# Designing a minibinder against ribosomal protein L11 methylase

The target was ribosomal protein L11 methylase from the Terrabacteria group.

Target sequence: MSYLHVQGHQSMTFDYRRNQAYYDALEKVITPDSVVLDLGSGAGIHGILAAKLGAKKVYLVEPQDIIAVANQIAQLNGFSDRIECLKGKIEEIDLPEKVDVIISVFTGNFLLEEDLLPSLFYARDKYLKPGGVLIPEGAVMEAVPVYAPEIYNANIAAWSQPHMEIDQSPGRTYASQAIYYRTSLSKAKYLAEPHDLLAMDFYQATSTYCQTQVNFTIKELGEEPGLCHGFAGWFRMQLGDTWLSTAPHEPALHWSPAFLPLDPPIEVTAGEEISFKLQRPPFGDWVWQVKTSKTQQLRSTFFSTPRTIKTIKKIAHDYQPQINEKGKAAMYVLSHSDGTFSIKELGHYVKKEYPQLFSSSEKAIDFVQNLVGSFS

Starting binder sequence: SRVEQVKELLAEVLNDPAYPDQPAQVKEQLQLYKRAIARGELTEGEADAAMRIIMKMRDIIRLNRD

Computed backbone of the complex, before any changes:
Amino acid sequence: MSYLHVQGHQSMTFDYRRNQAYYDALEKVITPDSVVLDLGSGAGIHGILAAKLGAKKVYLVEPQDIIAVANQIAQLNGFSDRIECLKGKIEEIDLPEKVDVIISVFTGNFLLEEDLLPSLFYARDKYLKPGGVLIPEGAVMEAVPVYAPEIYNANIAAWSQPHMEIDQSPGRTYASQAIYYRTSLSKAKYLAEPHDLLAMDFYQATSTYCQTQVNFTIKELGEEPGLCHGFAGWFRMQLGDTWLSTAPHEPALHWSPAFLPLDPPIEVTAGEEISFKLQRPPFGDWVWQVKTSKTQQLRSTFFSTPRTIKTIKKIAHDYQPQINEKGKAAMYVLSHSDGTFSIKELGHYVKKEYPQLFSSSEKAIDFVQNLVGSFS
Amino acid sequence: SRVEQVKELLAEVLNDPAYPDQPAQVKEQLQLYKRAIARGELTEGEADAAMRIIMKMRDIIRLNRD
């Protein structure tokens, strides 16, 4: 989903369950003297709610152009005098004062995806007053072994089914190393009670390093198959006195639970204890491992992509890159971007110089627009 | 030489007690690097890049031993 367009923000801004939890937490802490930072504000719903609750000043910080919509919403609702919209990453802007409250939505899927939490820790350290409040203030990762034939068959086993008489089974060995984010986990059956994996206190945390091991006791299954297709992973986060969970069986939120597959599925029996390990260094790959009395598996997103000798050649420090025709065209455009020529003129000139790259003047103009947008 | 260092690292990984339990595609990737080295197909810089990848594979494989 592109965040350049308004519709890319719809699932976040209209999530009533999420927005109500934030509102309830804000209601307990906002006073007429409160100064608030809405970090990664998007269209600004949480910061605007803080202004509605009577906050003295609210800073909306958002790197994308959606911040202009947040400004329009603030104006329409009569909060322009107390809301300041700042386009940029928190690390690249300067707030004029420290704040009493930081609102954030920097918990990704399974807490750690997108690696946004370091920016929250930066903002906390630089801008939060002593005694200030974080919303959310912390989170807990959870997991459970699952019977989940739908998501497993659709993403893993499907590779072993001939398609139009083509054997595509080599893809299965990569697909079983990926993590899947899908609502199809809503029908997954838990094979044990969920277990906490990692608790993070956002007031104190300095790292998002995840390394944990837990044991699950397989519950009574009755007539249900004792087959573990993998693990569901999610988080709950604390907003004041309220916990908001992204679990598979909870009503849907913007965040999706994770499916961590096993291949083949593992047979399990009631009362059996299985061990689950999870590791993710900051900005790194996930590793998960299951161990039973009979078998073990290790999976990693590092193994979800093929790595060839060609891959090695391009990452070698002695690789001698040669600019391709598209790079030459980019150099041509940038070297003529001295304020003399319009985007339309540059598009015409680059198409003329590199006619094989551009099937139309419109495509050449688009190339120029996209290129200079980062440098002027 | 980085090529000799990669040979030593590969021997360490291929002889690790956890290696037989690894997925076939991981084993195939390690054999690919072994063959490229035996054929003299890697420069010193390419061997250094391979070493970084193989070290990460080793670290992941070692989680099986616990």

All structures and outcomes described here were computed rather than measured, so they are plausible but untested predictions.

## Helix 3

The first design, R58Y/N64S, left the binder stronger in prediction and became the template, the best design so far on which further replacements were made. In binder helix 3, S64 still lay against target L298 but lacked the asparagine's hydrogen bond to target Q289. Position 58 had no stable contact before or after, while the backbone of binder E41 gained a hydrogen bond to target K313. Neither replacement could be credited alone.

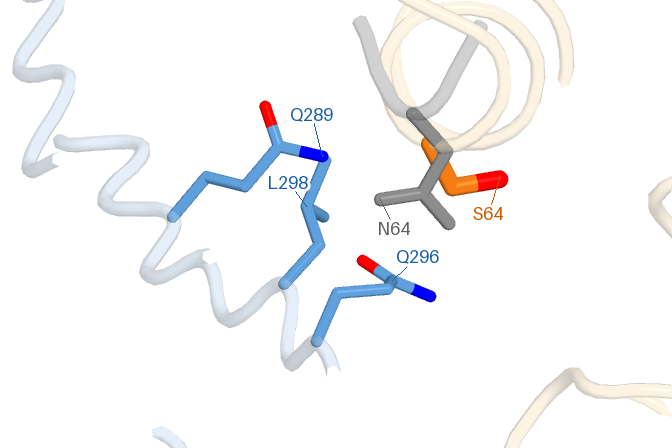
N64S beside target Q289, Q296 and L298, with the old side chain gray, the new one orange and target residues blue. Only one of the repeated predictions is pictured each time, with dashes for its possible hydrogen bonds; the description keeps to bonds found in a majority of the models.

The thing to know about I53L/L63A is that it weakened the predicted interaction. L53 kept target I315 and added F302, but A63 lost the leucine's packing against target Q279 and V287, retaining only a backbone hydrogen bond to Q289. That loss may have outweighed the gains.

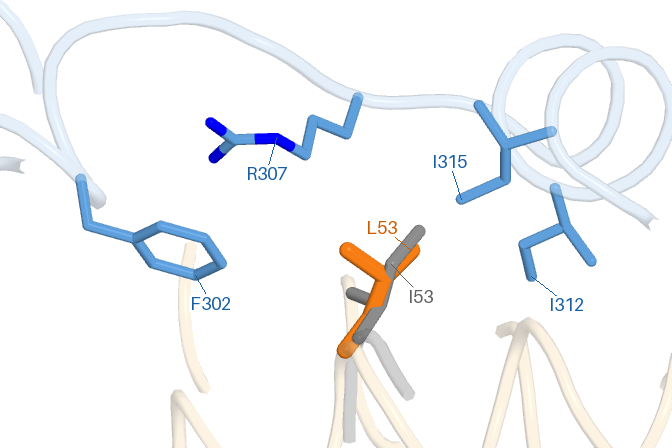
I53L with target F302, R307, I312 and I315.

Predicted binding with E46R worsened. The glutamate had formed a salt bridge with target K313 and touched A316, whereas the arginine rested on target I309. Putting a positive charge near a lysine probably suited this spot poorly.

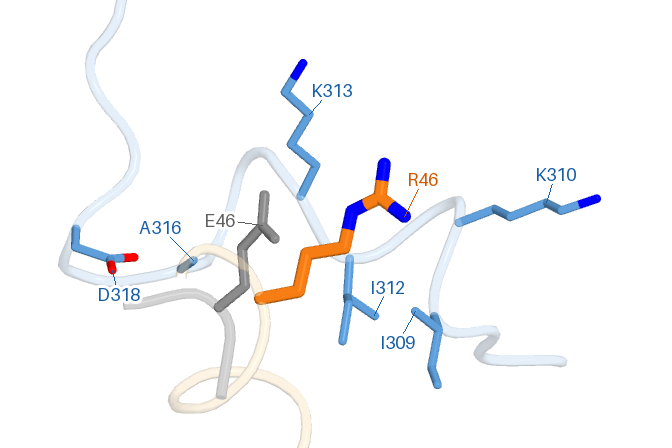
E46R with target I309, K313 and A316.

I60W/L63N left a far weaker binder in the model, with no reliable placement on the target. I60 had nestled among target V287, S300, F302 and F303, and L63 against target Q279 and V287. Tryptophan may have been too bulky, or asparagine too polar, for this largely hydrophobic patch.

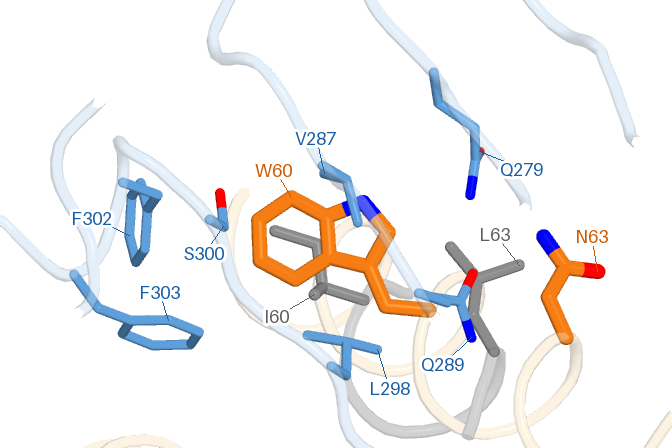
I60W/L63N with target Q279, V287, F302 and F303.

The main point about K56F/M57Y is that it greatly weakened the computed interaction. Both original side chains had lain against target F302, with M57 also reaching F303. Rigid rings may fit there less well than flexible chains, but the new complex was too uncertain to show this.

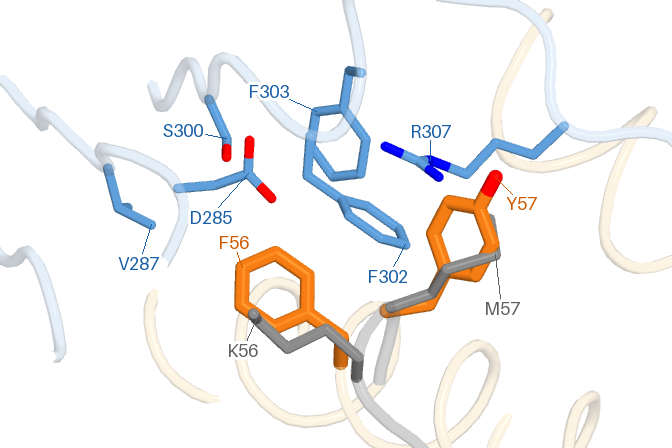
K56F/M57Y with target D285, F302 and F303.

Modelled binding with A50F improved, and this design became the template. Alanine had touched only target I312, while phenylalanine covered both I309 and I312. Burying more hydrophobic surface probably made up for losing two contacts, from binder E41 to target K313 and from binder E46 to target A316.

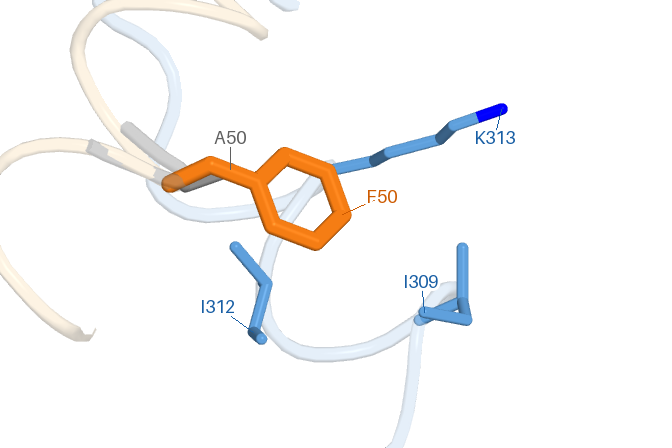
A50F with target I309, I312 and K313.

## Helix 2 and the loop before it

I37K made for a stronger predicted binder and was carried into the template. Neither residue at this helix 2 position contacted the target steadily, so local contacts did not explain the result. The binder shifted, however. Its A18 now met target Q296 and formed a backbone-to-backbone hydrogen bond with target L298, against which binder Y19 also settled. These loop contacts may have outweighed the packing lost by binder Q25, V26 and L32.

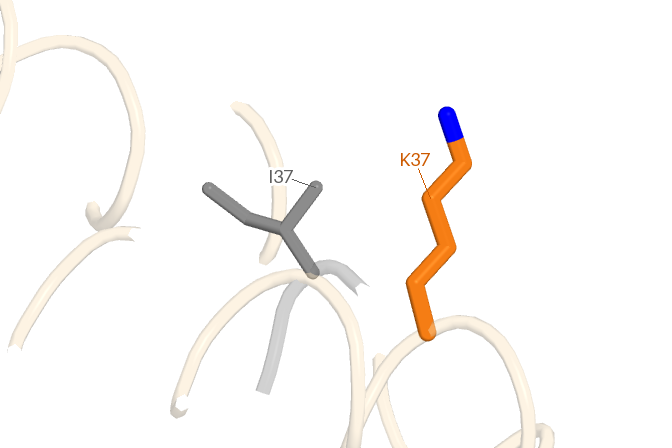
I37K, with the old binder laid onto the new pose and no target residue near enough to draw.

What mattered about P20A is that it weakened the predicted interaction. The proline had fitted against target P264 and Q297, whereas alanine made no lasting contact. Binder D21 and Q25 also lost hydrogen bonds to target T173, suggesting that the rigid proline helped position its neighbors.

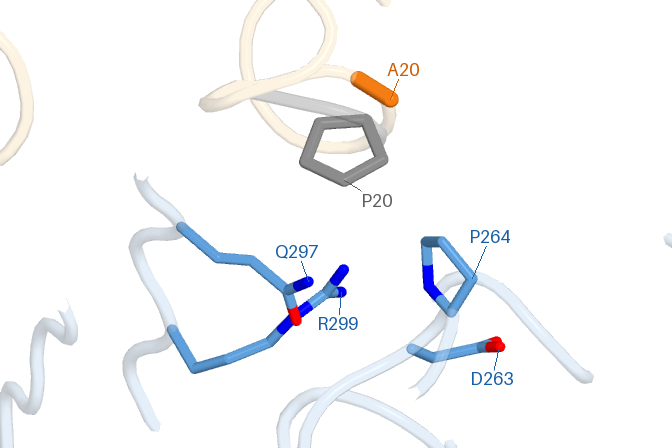
P20A with target P264 and Q297.

Computed binding with P20R worsened sharply. Arginine likewise failed to replace the proline's packing, and binder A18 and Y19 came away from target Q296 and L298. New contacts along helix 2 did not compensate. Since both a small and a long side chain fared worse, the loop probably depended on proline's shape.

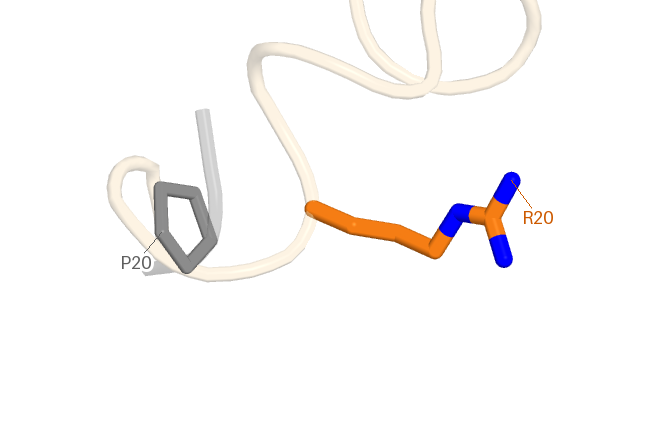
P20R, with the old binder laid onto the new pose and no target residue near enough to draw.

## The loops and the start of helix 3

A18V/E46D left the binder much weaker in prediction. V18 lost alanine's contact with target Q296 and its backbone bond to L298, and binder P20 lost its packing too. D46 formed a salt bridge with target K313 but sat near the like charge of target D318. Either a branched residue in the loop or that repulsion could have been responsible.

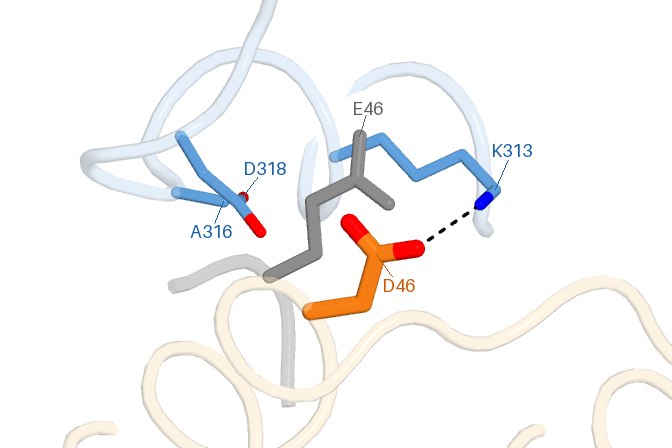
E46D with target K313, A316 and D318.

The thing to know about F50H is that it left the predicted interaction about the same, and the template kept F50. Histidine lay against target I309 and I312 as phenylalanine had, although binder D21 lost a hydrogen bond to target S176. A more polar ring apparently covered the two isoleucines adequately.

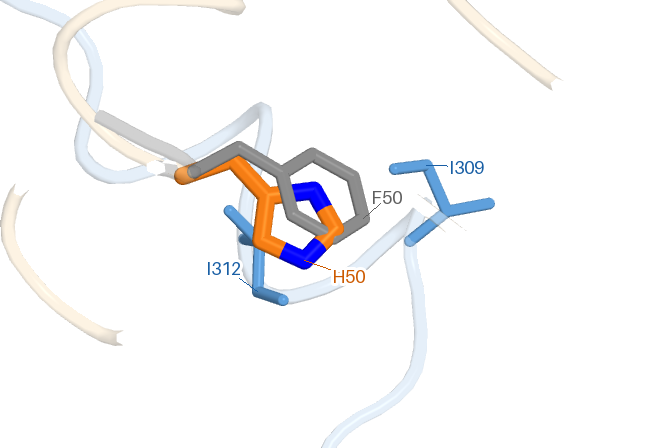
F50H with target I309 and I312.

Modelled binding with A49W worsened. Tryptophan touched the same target residues as alanine, I315 and A316. Some contacts formed nearby, but binder I53 left target R307, and binder D21 and Q25 lost hydrogen bonds to target T173. The large ring may have nudged the binder out of its fit.

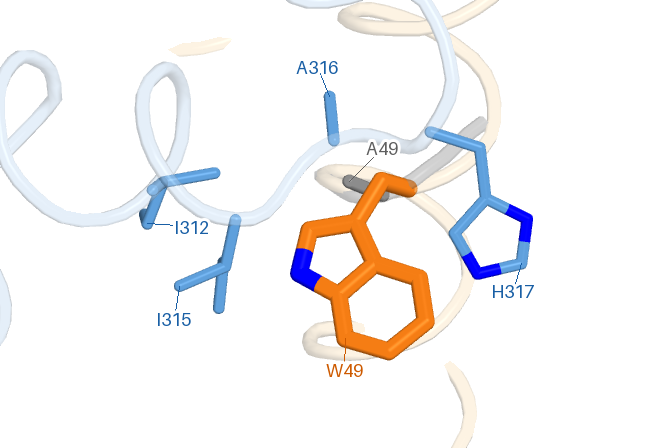
A49W with target I312, I315, A316 and H317.

T43I yielded a weaker predicted binder. In the loop before helix 3, threonine had hydrogen-bonded to target D318, while isoleucine merely leaned on it. Replacing a hydroxyl with hydrocarbon beside a carboxylate was the likely cost.

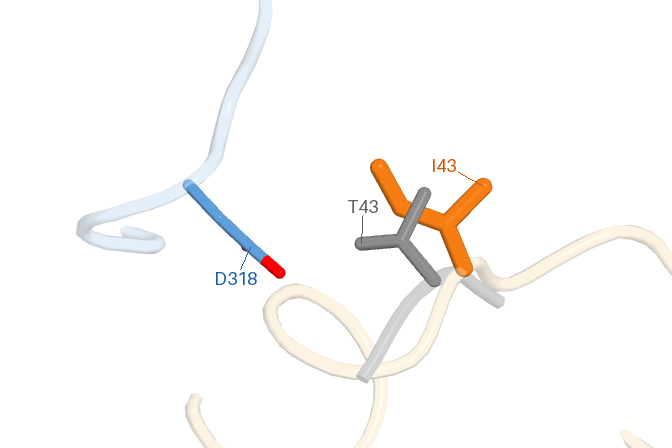
T43I with target D318.

The key point about D21H/E44K is that it severely weakened the computed interaction. Although near the like charge of target D263, D21 had made a salt bridge with target R299 and hydrogen bonds to target T173 and S176. H21 only grazed target T295 and Q296, and binder A18 and Y19 lost their hold on target L298. Position 44 just brushed target D318 either way, so D21H was the likelier cause, though it was not tried alone.

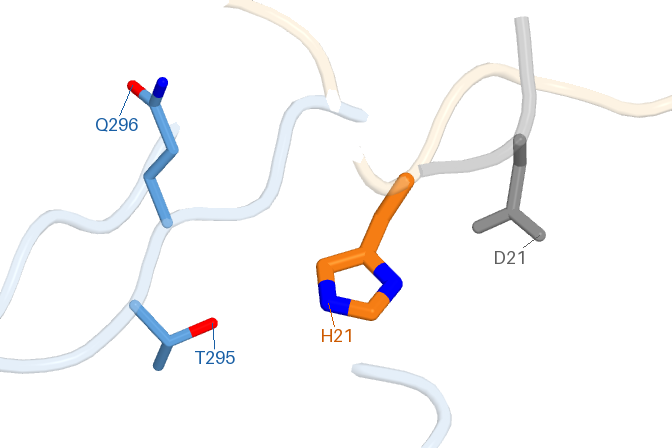
D21H with target T295 and Q296, the old binder laid onto the new pose.

Predicted binding with E41R/F50M held, and the template was unchanged. Binder position 41 bonded to target K313 through its backbone, which arginine could do as well as glutamate. M50 still spanned target I309 and I312, suggesting that reaching both mattered more than having a ring.

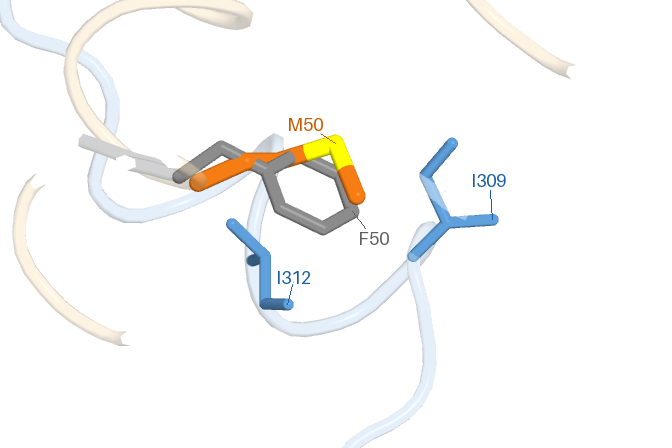
F50M with target I309 and I312.

## The start of helix 2

Q22L left the binder weaker in the model. The glutamine had hydrogen-bonded to target Q177 and the backbone of L298 while resting against F303. Leucine, whose side chain cannot form such bonds, found no stable partner, and binder A18 and Y19 lost their contacts as well. The amide probably helped anchor the adjoining loop.

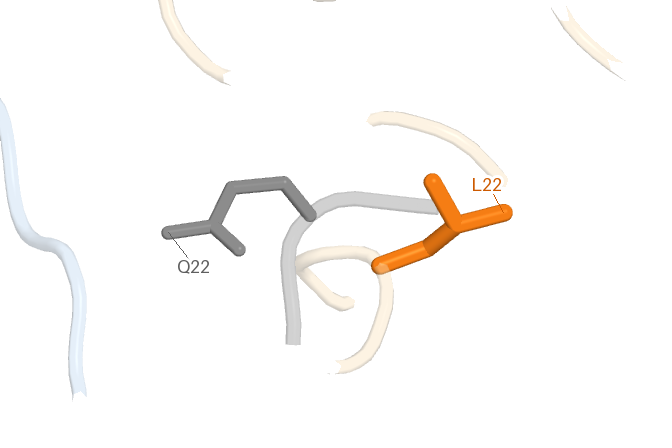
Q22L, with the old binder laid onto the new pose and no target residue near enough to draw.

## The interface as a whole

The best design carried I37K/A50F/R58Y/N64S. It was predicted to bind far better than the starting binder, with a confidently modelled interface.

Final binder sequence: SRVEQVKELLAEVLNDPAYPDQPAQVKEQLQLYKRAKARGELTEGEADAFMRIIMKMYDIIRLSRD

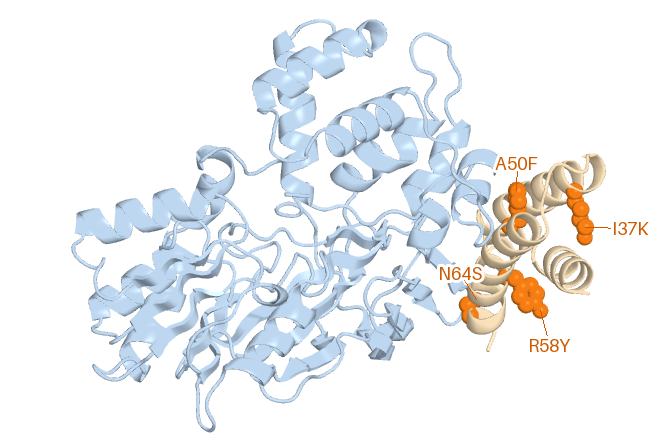
The whole final complex, with the target pale blue, the binder pale orange and the side chains that differ from the start as orange spheres.

The predictions favored a largely hydrophobic face on binder helix 3. Position 50 did well with a side chain long enough to span target I309 and I312, whether phenylalanine, histidine or methionine, while position 49 did better as alanine than as tryptophan. Binder I53, K56, M57, I60 and I61 covered target F302 and F303, with K56 also pairing with target D285. The paired replacements that put aromatic rings at 56 and 57, or tryptophan at 60 with asparagine at 63, were strongly disfavored.

Around that face, the predictions favored precise shape and polar chemistry: a backbone bond from binder A18 to target L298, proline at 20, aspartate at 21 facing target R299, glutamine at 22 for target Q177, and a hydroxyl at 43 for target D318. They disfavored hydrophobic replacements at 22 and 43 and a positive charge at 46, beside target K313. They also favored lysine at 37, a reminder that a residue with no steady target contact can still change how a binder is predicted to sit.